The starting design is a helical minibinder of 64 residues, modelled against a phage-associated protein from Candidatus Thiomargarita nelsonii.

Target sequence: MLNCYDVAKYFIAQIDEDAGDLVSNLKLQKLVYYAQGINLALSDQPLFPEALEAWIHGPVVPVLFHTYKRAGAIPPPGDMDFSIYCVQTREVLDEVYTVFGQFSAWKLYQMTHEEPPWKNTPVGHEISFEAMRDYFKTQVVT

Starting binder sequence: MNKELVEKIKKFLEFLEKTDPEVKRYLEQYKEEREYFKDELTEEQYEEAFIKLAIKVLKRILKR

In silico complex, binder last:
């Protein structure tokens, strides 16, 4: 099982390759959230064990956020060991990036605020895996 | 127009936070998050977010 940092590093590497630009902290949190929700919908398993919470700015992984805050910036991806990402995981992460990576941080902010997992969770409380799985199963329809 | 509404709601919530721990928690969390994400959104977007927060808090208080 990956951790939330493995997932974040994957997206940081894709953003850096596309634009060479700095990674938006707000956008990164949203991409990581969507990755977890989509993986739960497709496999009934979390992609990473760390909790998501309903913050004012939408879904956030608090341990990921605080780690990057303590570091003072989102670090560059560095040397990545891509062997930890199996084919199915890469497919999920690539699809999440293709679909949601096109949106601005503000658009993702608005989208997550209108979706049941955040909307039905009191601010400051954990967004359950069940809530994410149930919602995203309706979105990935196969 | 949103600036005037934000200021009135802010003053009302700041009054409530002196006696309501839940209001205090929401305002503290909003302030902390805004500092961490301060360059991610425009001032207008933050005003919109604040109004939505305030409505959510007030609905919760009114149900008690």
């Amino acid at each position: 099982m990956l951790n939330c940092y493995d997932v974040a590093k994957y997206f940081i590497a894709q953003i850096d390759e596309d634009a060479g630009d700095l990674v938006s902290n707000l956008k990164l949190q949203k991409l990581v959230y969507y990755a977890q929700g989509i993986n739960l919908a497709l496999s009934d398993q979390p992609l990473f064990p760390e909790a998501l919470e309903a913050w004012i700015h939408g879904p956030v992984v608090p341990v990921l956020f605080h780690t990057y805050k303590r570091a003072g910036a989102i670090p560059p991806p560095g040397d990545m060991d891509f062997s930890i990402y199996c084919v199915q995981t890469r497919e999920v992460l690539d699809e999440v990036y293709t679909v949601f990576g096109q949106f601005s941080a503000w658009k993702l902010y608005q989208m997550t605020h209108e979706e049941p997992p955040w909307k039905n969770t009191p601010v400051g409380h954990e967004i359950s895996f069940e809530a994410m799985r149930d919602y995203f199963k309706t979105q990935v329809v196969t | 127009m949103n600036k005037e509404l934000v200021e009135k709601i802010k003053k009302f919530l700041e009054f409530l936070e002196k006696t309501d721990p839940e209001v205090k928690r929401y305002l503290e969390q909003y302030k902390e998050e805004r500092e961490y994400f301060k360059d991610e959104l425009t001032e207008e977007q933050y005003e919109e977010a604040f109004i939505k927060l305030a409505i959510k808090v007030l609905k919760r208080i009114l149900k008690r």

The binder's second helix lies across target Trp55, Ile56, His57 and Phe65. The following loop meets target Ser24, Asn25 and Leu26, and the third helix reaches target Trp106 and Val123. All structures and outcomes here are a model's predictions, plausible but untested by experiment. Each round makes one or more swaps in the baseline, the best binder so far.

## Round 1

Q: What does Q45D do in the third helix?

A: It is expected to hurt. Binder Gln45 rests against target Trp106, and the variant cannot be placed reliably. A shorter, charged side chain may suit that aromatic ring poorly.

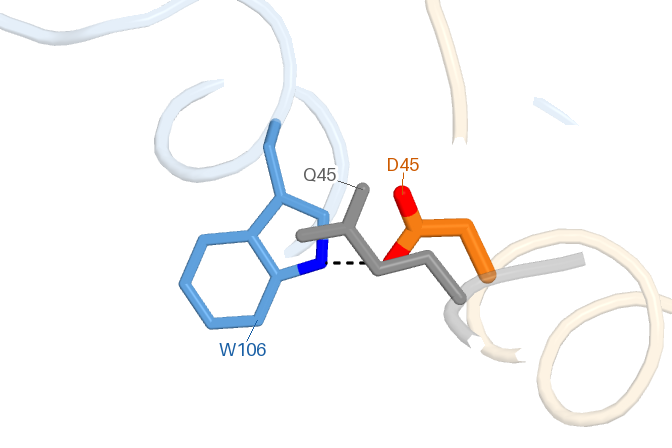
Q45D beside target Trp106, with the old side chain gray, the new one orange and the target blue. Dashes in these pictures mark polar contacts in a single prediction; a bond that most other predictions lack is treated as absent in the text.

## Round 2

Q: How do E40D and L41N in the loop fare with K56R in the third helix?

A: Predicted binding is weaker, and the pose is uncertain. Binder Glu40 hydrogen-bonds to target Ser24 and the Asn25 backbone, Leu41 covers target Leu26, Trp106 and Tyr109, and Lys56 meets target Val123. Shorter reach or lost hydrophobic cover could be responsible.

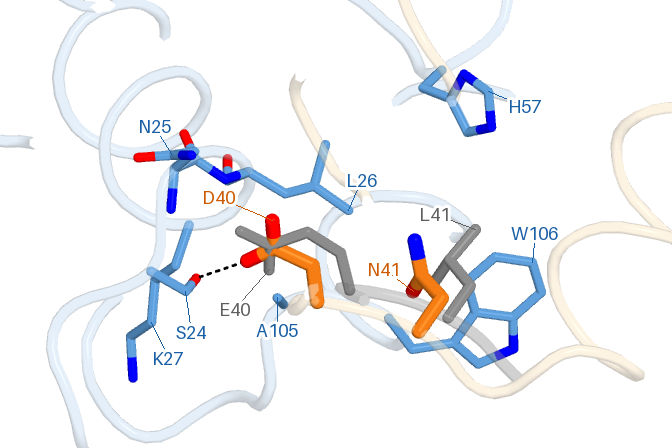
E40D and L41N near target Ser24, Asn25, Leu26 and Trp106.

## Round 3

Q: What about E40I alone?

A: It scores below the baseline. No dependable structure emerges, but isoleucine cannot make the side-chain hydrogen bonds that glutamate offers target Ser24 and Asn25, a likely reason for the loss.

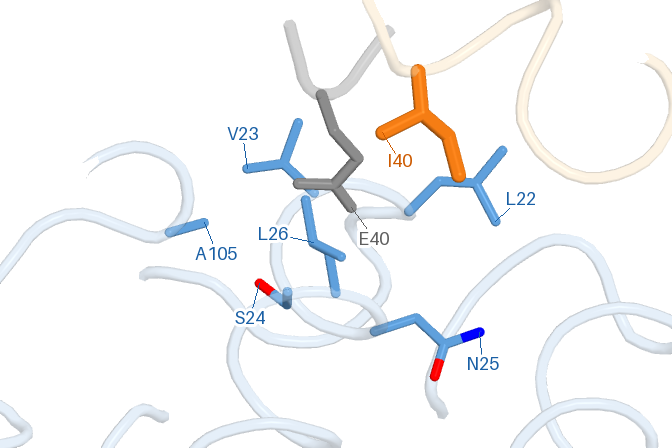
E40I beside target Ser24, Asn25 and Leu26.

## Round 4

Q: What follows from Y30F in the second helix?

A: Predicted binding is about the same, so the baseline stays. Either ring lies against target Ile56, suggesting that the tyrosine hydroxyl adds little.

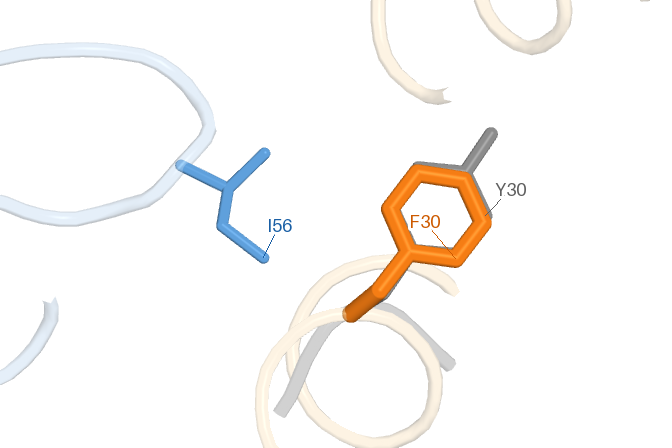
Y30F next to target Ile56.

## Round 5

Q: What if Q29T and E33V in the second helix accompany E40N?

A: The design scores far below the baseline, with its placement unresolved. Binder Gln29 only grazes the target, but Glu33 hydrogen-bonds to target His57 and the backbone of Ile56 and His57. Valine cannot replace those bonds, though the other swaps may share the blame.

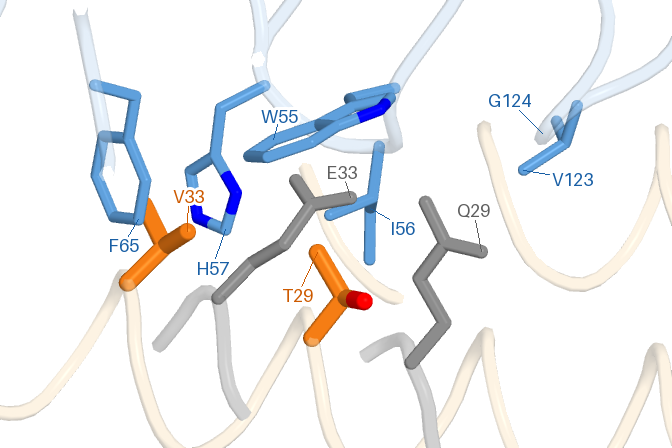
E33V and Q29T near target Trp55, Ile56 and His57.

## Round 6

Q: How do F37M, E40Q and Q45K combine?

A: They are expected to hurt greatly. Binder Phe37, in the second helix, nestles among target Leu26, Trp55, His57 and Phe65. Flexible methionine may fill that space less well, but two charges also change, and the new contacts are unclear.

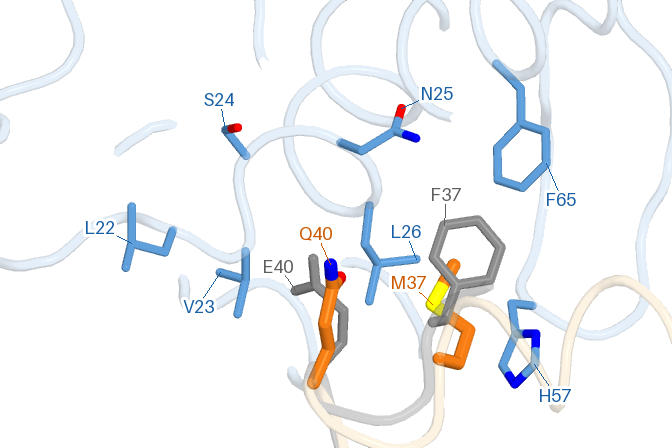
F37M and E40Q with target Ser24, Leu26, His57 and Phe65.

## Round 7

Q: And Q29T with E33N and Q45V?

A: Predicted binding is much weaker, without a trustworthy pose. Asparagine may be too short for binder Glu33's bonds to target Ile56 and His57, while valine may fit target Trp106 poorly. These effects cannot be separated.

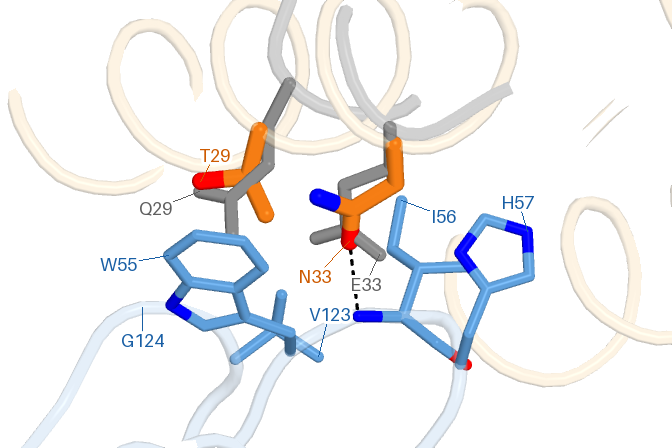
E33N and Q29T beside target Trp55, Ile56 and His57.

## Round 8

Q: What does a positive charge from Q45R do?

A: The swap scores below the baseline, and the model cannot settle how it meets target Trp106. Since aspartate also loses here, neutral glutamine may fit this spot better than either charge.

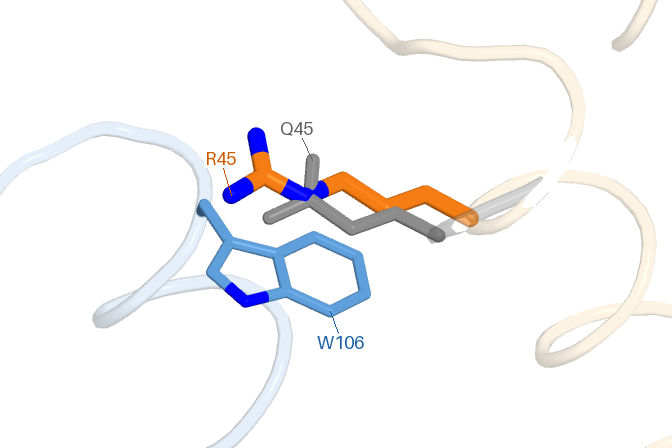
Q45R next to target Trp106.

## Round 9

Q: How does R34Y fare in the second helix?

A: It scores level with the baseline and is not kept. Both side chains merely brush target His57. Binder Tyr46 gains a hydrogen bond to that histidine, without evident benefit.

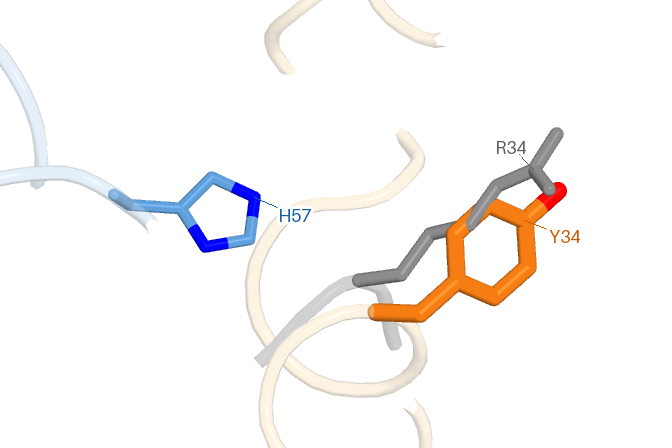
R34Y near target His57.

## Round 10

Q: What happens with Y36K, L41R and L53D, spanning both interface helices and the loop?

A: Predicted binding weakens, leaving the arrangement in doubt. Binder Tyr36 lies against target Phe65 and Lys69, Leu41 against target Leu26 and Trp106, and Leu53 against target Ile56. Charges probably suit these largely nonpolar surfaces poorly.

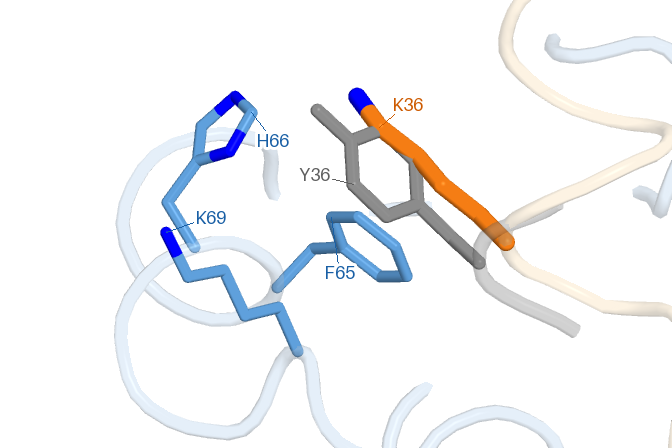
Y36K with target Phe65, His66 and Lys69.

## Round 11

Q: What is the effect of K56I?

A: Little change in binding is expected, and the baseline stands. Lysine touches target Val123, whereas isoleucine touches target Trp118, perhaps an even trade of nonpolar contacts.

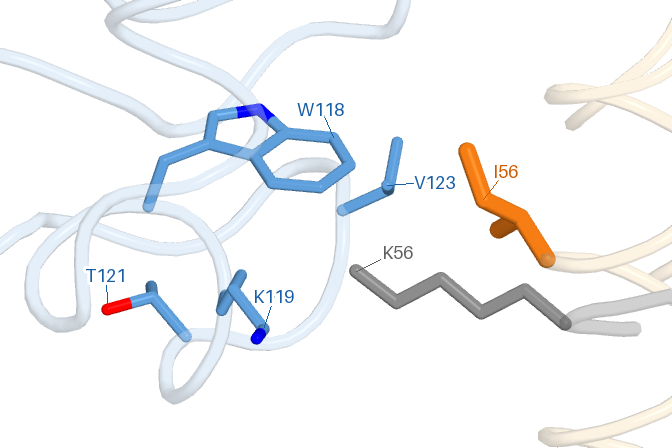
K56I near target Trp118 and Val123.

## Round 12

Q: What about reversing a third-helix charge with E48R?

A: This is expected to hurt. Binder Glu48 leans on target Trp106. With no reliable placement for the arginine variant, the contacts do not explain the loss.

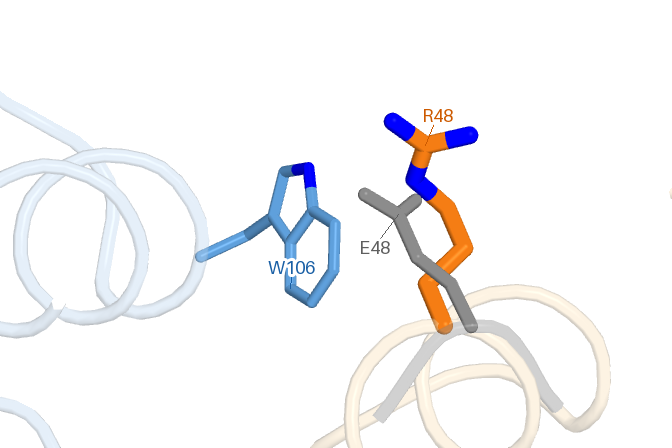
E48R beside target Trp106.

## Round 13

Q: How do Y36I, F37Y and A49K fare together?

A: They score far below the baseline and yield no credible pose. Binder position 36 loses its ring beside target Phe65, position 37 adds a hydroxyl in a largely hydrophobic pocket, and small Ala49, skimming target Tyr109, becomes long and charged. Any of these could matter.

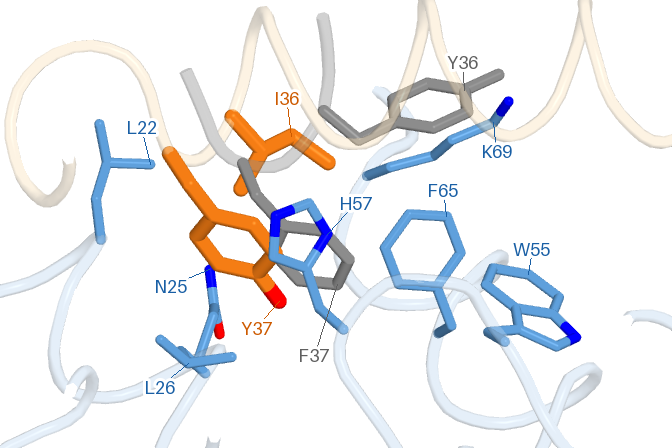
F37Y and Y36I among target Leu26, Trp55, Phe65 and Lys69.

## Round 14

Q: What comes of R34S, F37P and E40S?

A: Predicted binding is weaker, and the geometry is uncertain. Proline removes the ring facing target Leu26 and Phe65 and may distort the helix, while serine at binder position 40 may not reach target Ser24.

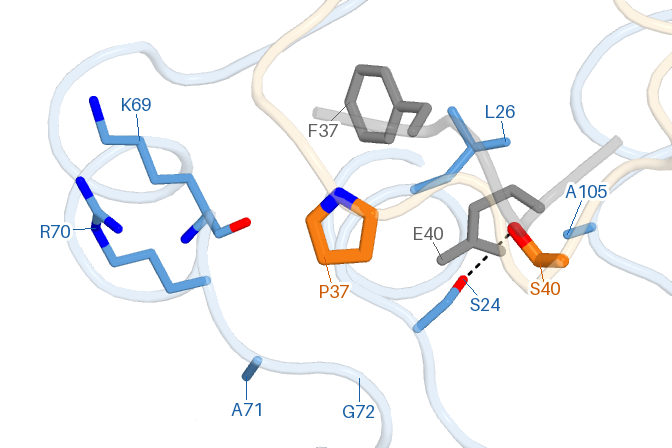
F37P and E40S with target Ser24, Leu26 and Lys69.

## Round 15

Q: What does the larger ring of F37W do?

A: It scores about even with the baseline, so phenylalanine stays. Tryptophan keeps the same target neighbours and adds Asn25, suggesting that the pocket tolerates extra bulk without rewarding it.

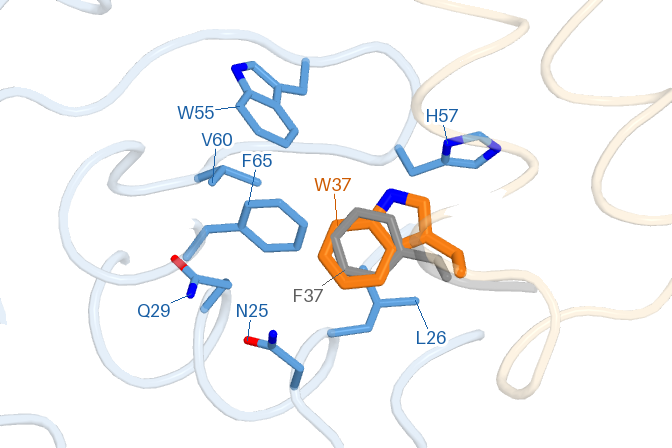
F37W among target Asn25, Leu26, Trp55, His57 and Phe65.

## Round 16

Q: What about L53F in the third helix?

A: It is expected to help and joins the baseline. Both side chains contact target Ile56, but binder Gln29 now rests on target Trp55, and binder Glu32 meets target Phe65 and forms a salt bridge with Lys69. Although binder Tyr46 leaves target His57, the ring may seat the binder better overall.

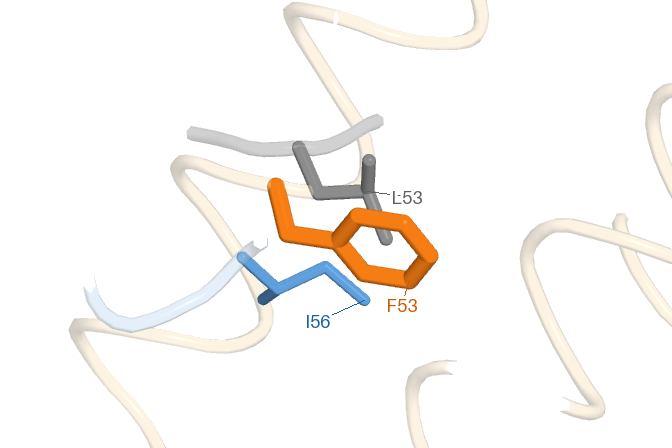
L53F beside target Ile56.

## Round 17

Q: How do E48I, K52A and F53T, all in the third helix, fare?

A: Predicted binding is much stronger, and all three carry forward. Binder Ile48 keeps the contact with target Trp106, now without a charge, and Ala52, like the lysine before it, hardly meets target Tyr109. Binder Thr53 retains target Ile56 and adds Trp118 and Val123.

Elsewhere, binder Tyr26 reaches target Ile56, Glu35 forms a salt bridge with target Lys69, and Tyr46 regains target His57. A less bulky, less charged helix face may settle closer, but no single swap can be credited.

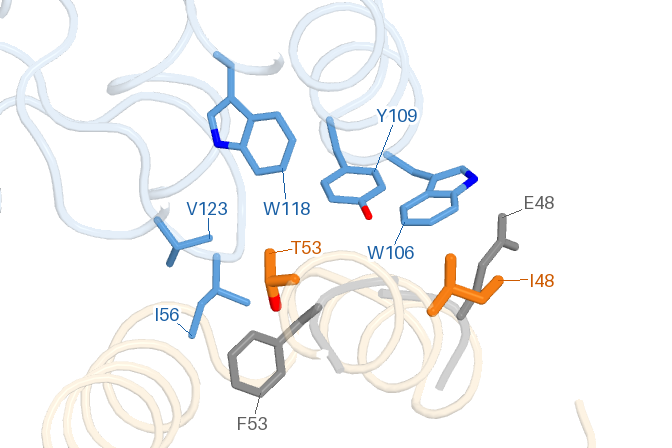
F53T and E48I with target Ile56, Trp106, Trp118 and Val123.

## Round 18

Q: What does A49I do on the same helix?

A: It scores above the baseline and is kept. Binder Ala49 by now rests on target Tyr109, while isoleucine also reaches target Ile56, His57 and Trp106. It probably fills a largely hydrophobic gap, outweighing binder Thr53's lost contact with target Val123.

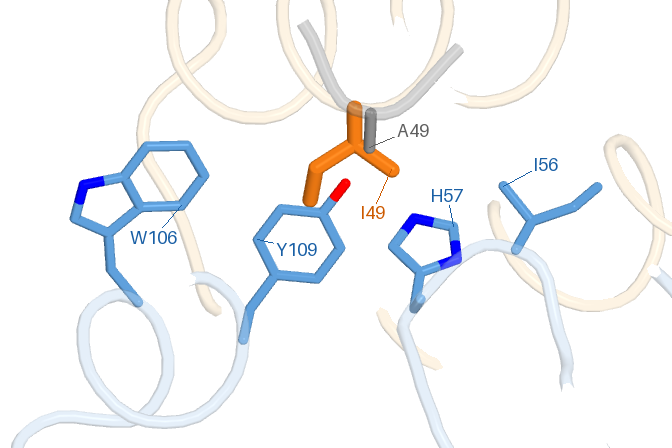
A49I among target Ile56, His57, Trp106 and Tyr109.

## The resulting design

The best design carries E48I, A49I, K52A and L53T, and its predicted binding is far stronger than that of the starting design.

Final binder sequence: MNKELVEKIKKFLEFLEKTDPEVKRYLEQYKEEREYFKDELTEEQYEIIFIATAIKVLKRILKR

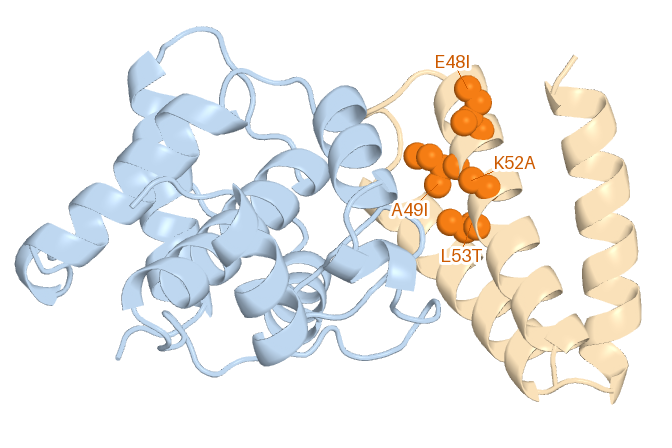
The whole final complex, with the target pale blue, the binder pale orange and side chains that differ from the start as orange spheres.

## What this target wants

The predictions favor keeping glutamate at binder positions 33 and 40, where it hydrogen-bonds to target Ile56 and His57 and to the stretch from Ser24 to Leu26, respectively. Only position 40 is tested alone. Nearby, they favor phenylalanine or tryptophan at binder position 37 and, on the evidence of combined swaps, Tyr36 and Leu41. Tyrosine and phenylalanine serve about equally at position 30.

Along the binder's third helix, the predictions favor neutral Gln45 against target Trp106, and hydrophobic Ile49 between target Ile56, His57, Trp106 and Tyr109. Binder Ile48, Ala52 and Thr53 are favored as a set. Position 53 accepts uncharged side chains of quite different sizes against target Ile56.

They argue against charge at binder position 45, arginine at 48 and isoleucine at 40. Combinations that shorten the hydrogen-bonding glutamates, remove the rings at 36 or 37, or put charges at 41, 49 or 53 are also expected to weaken binding.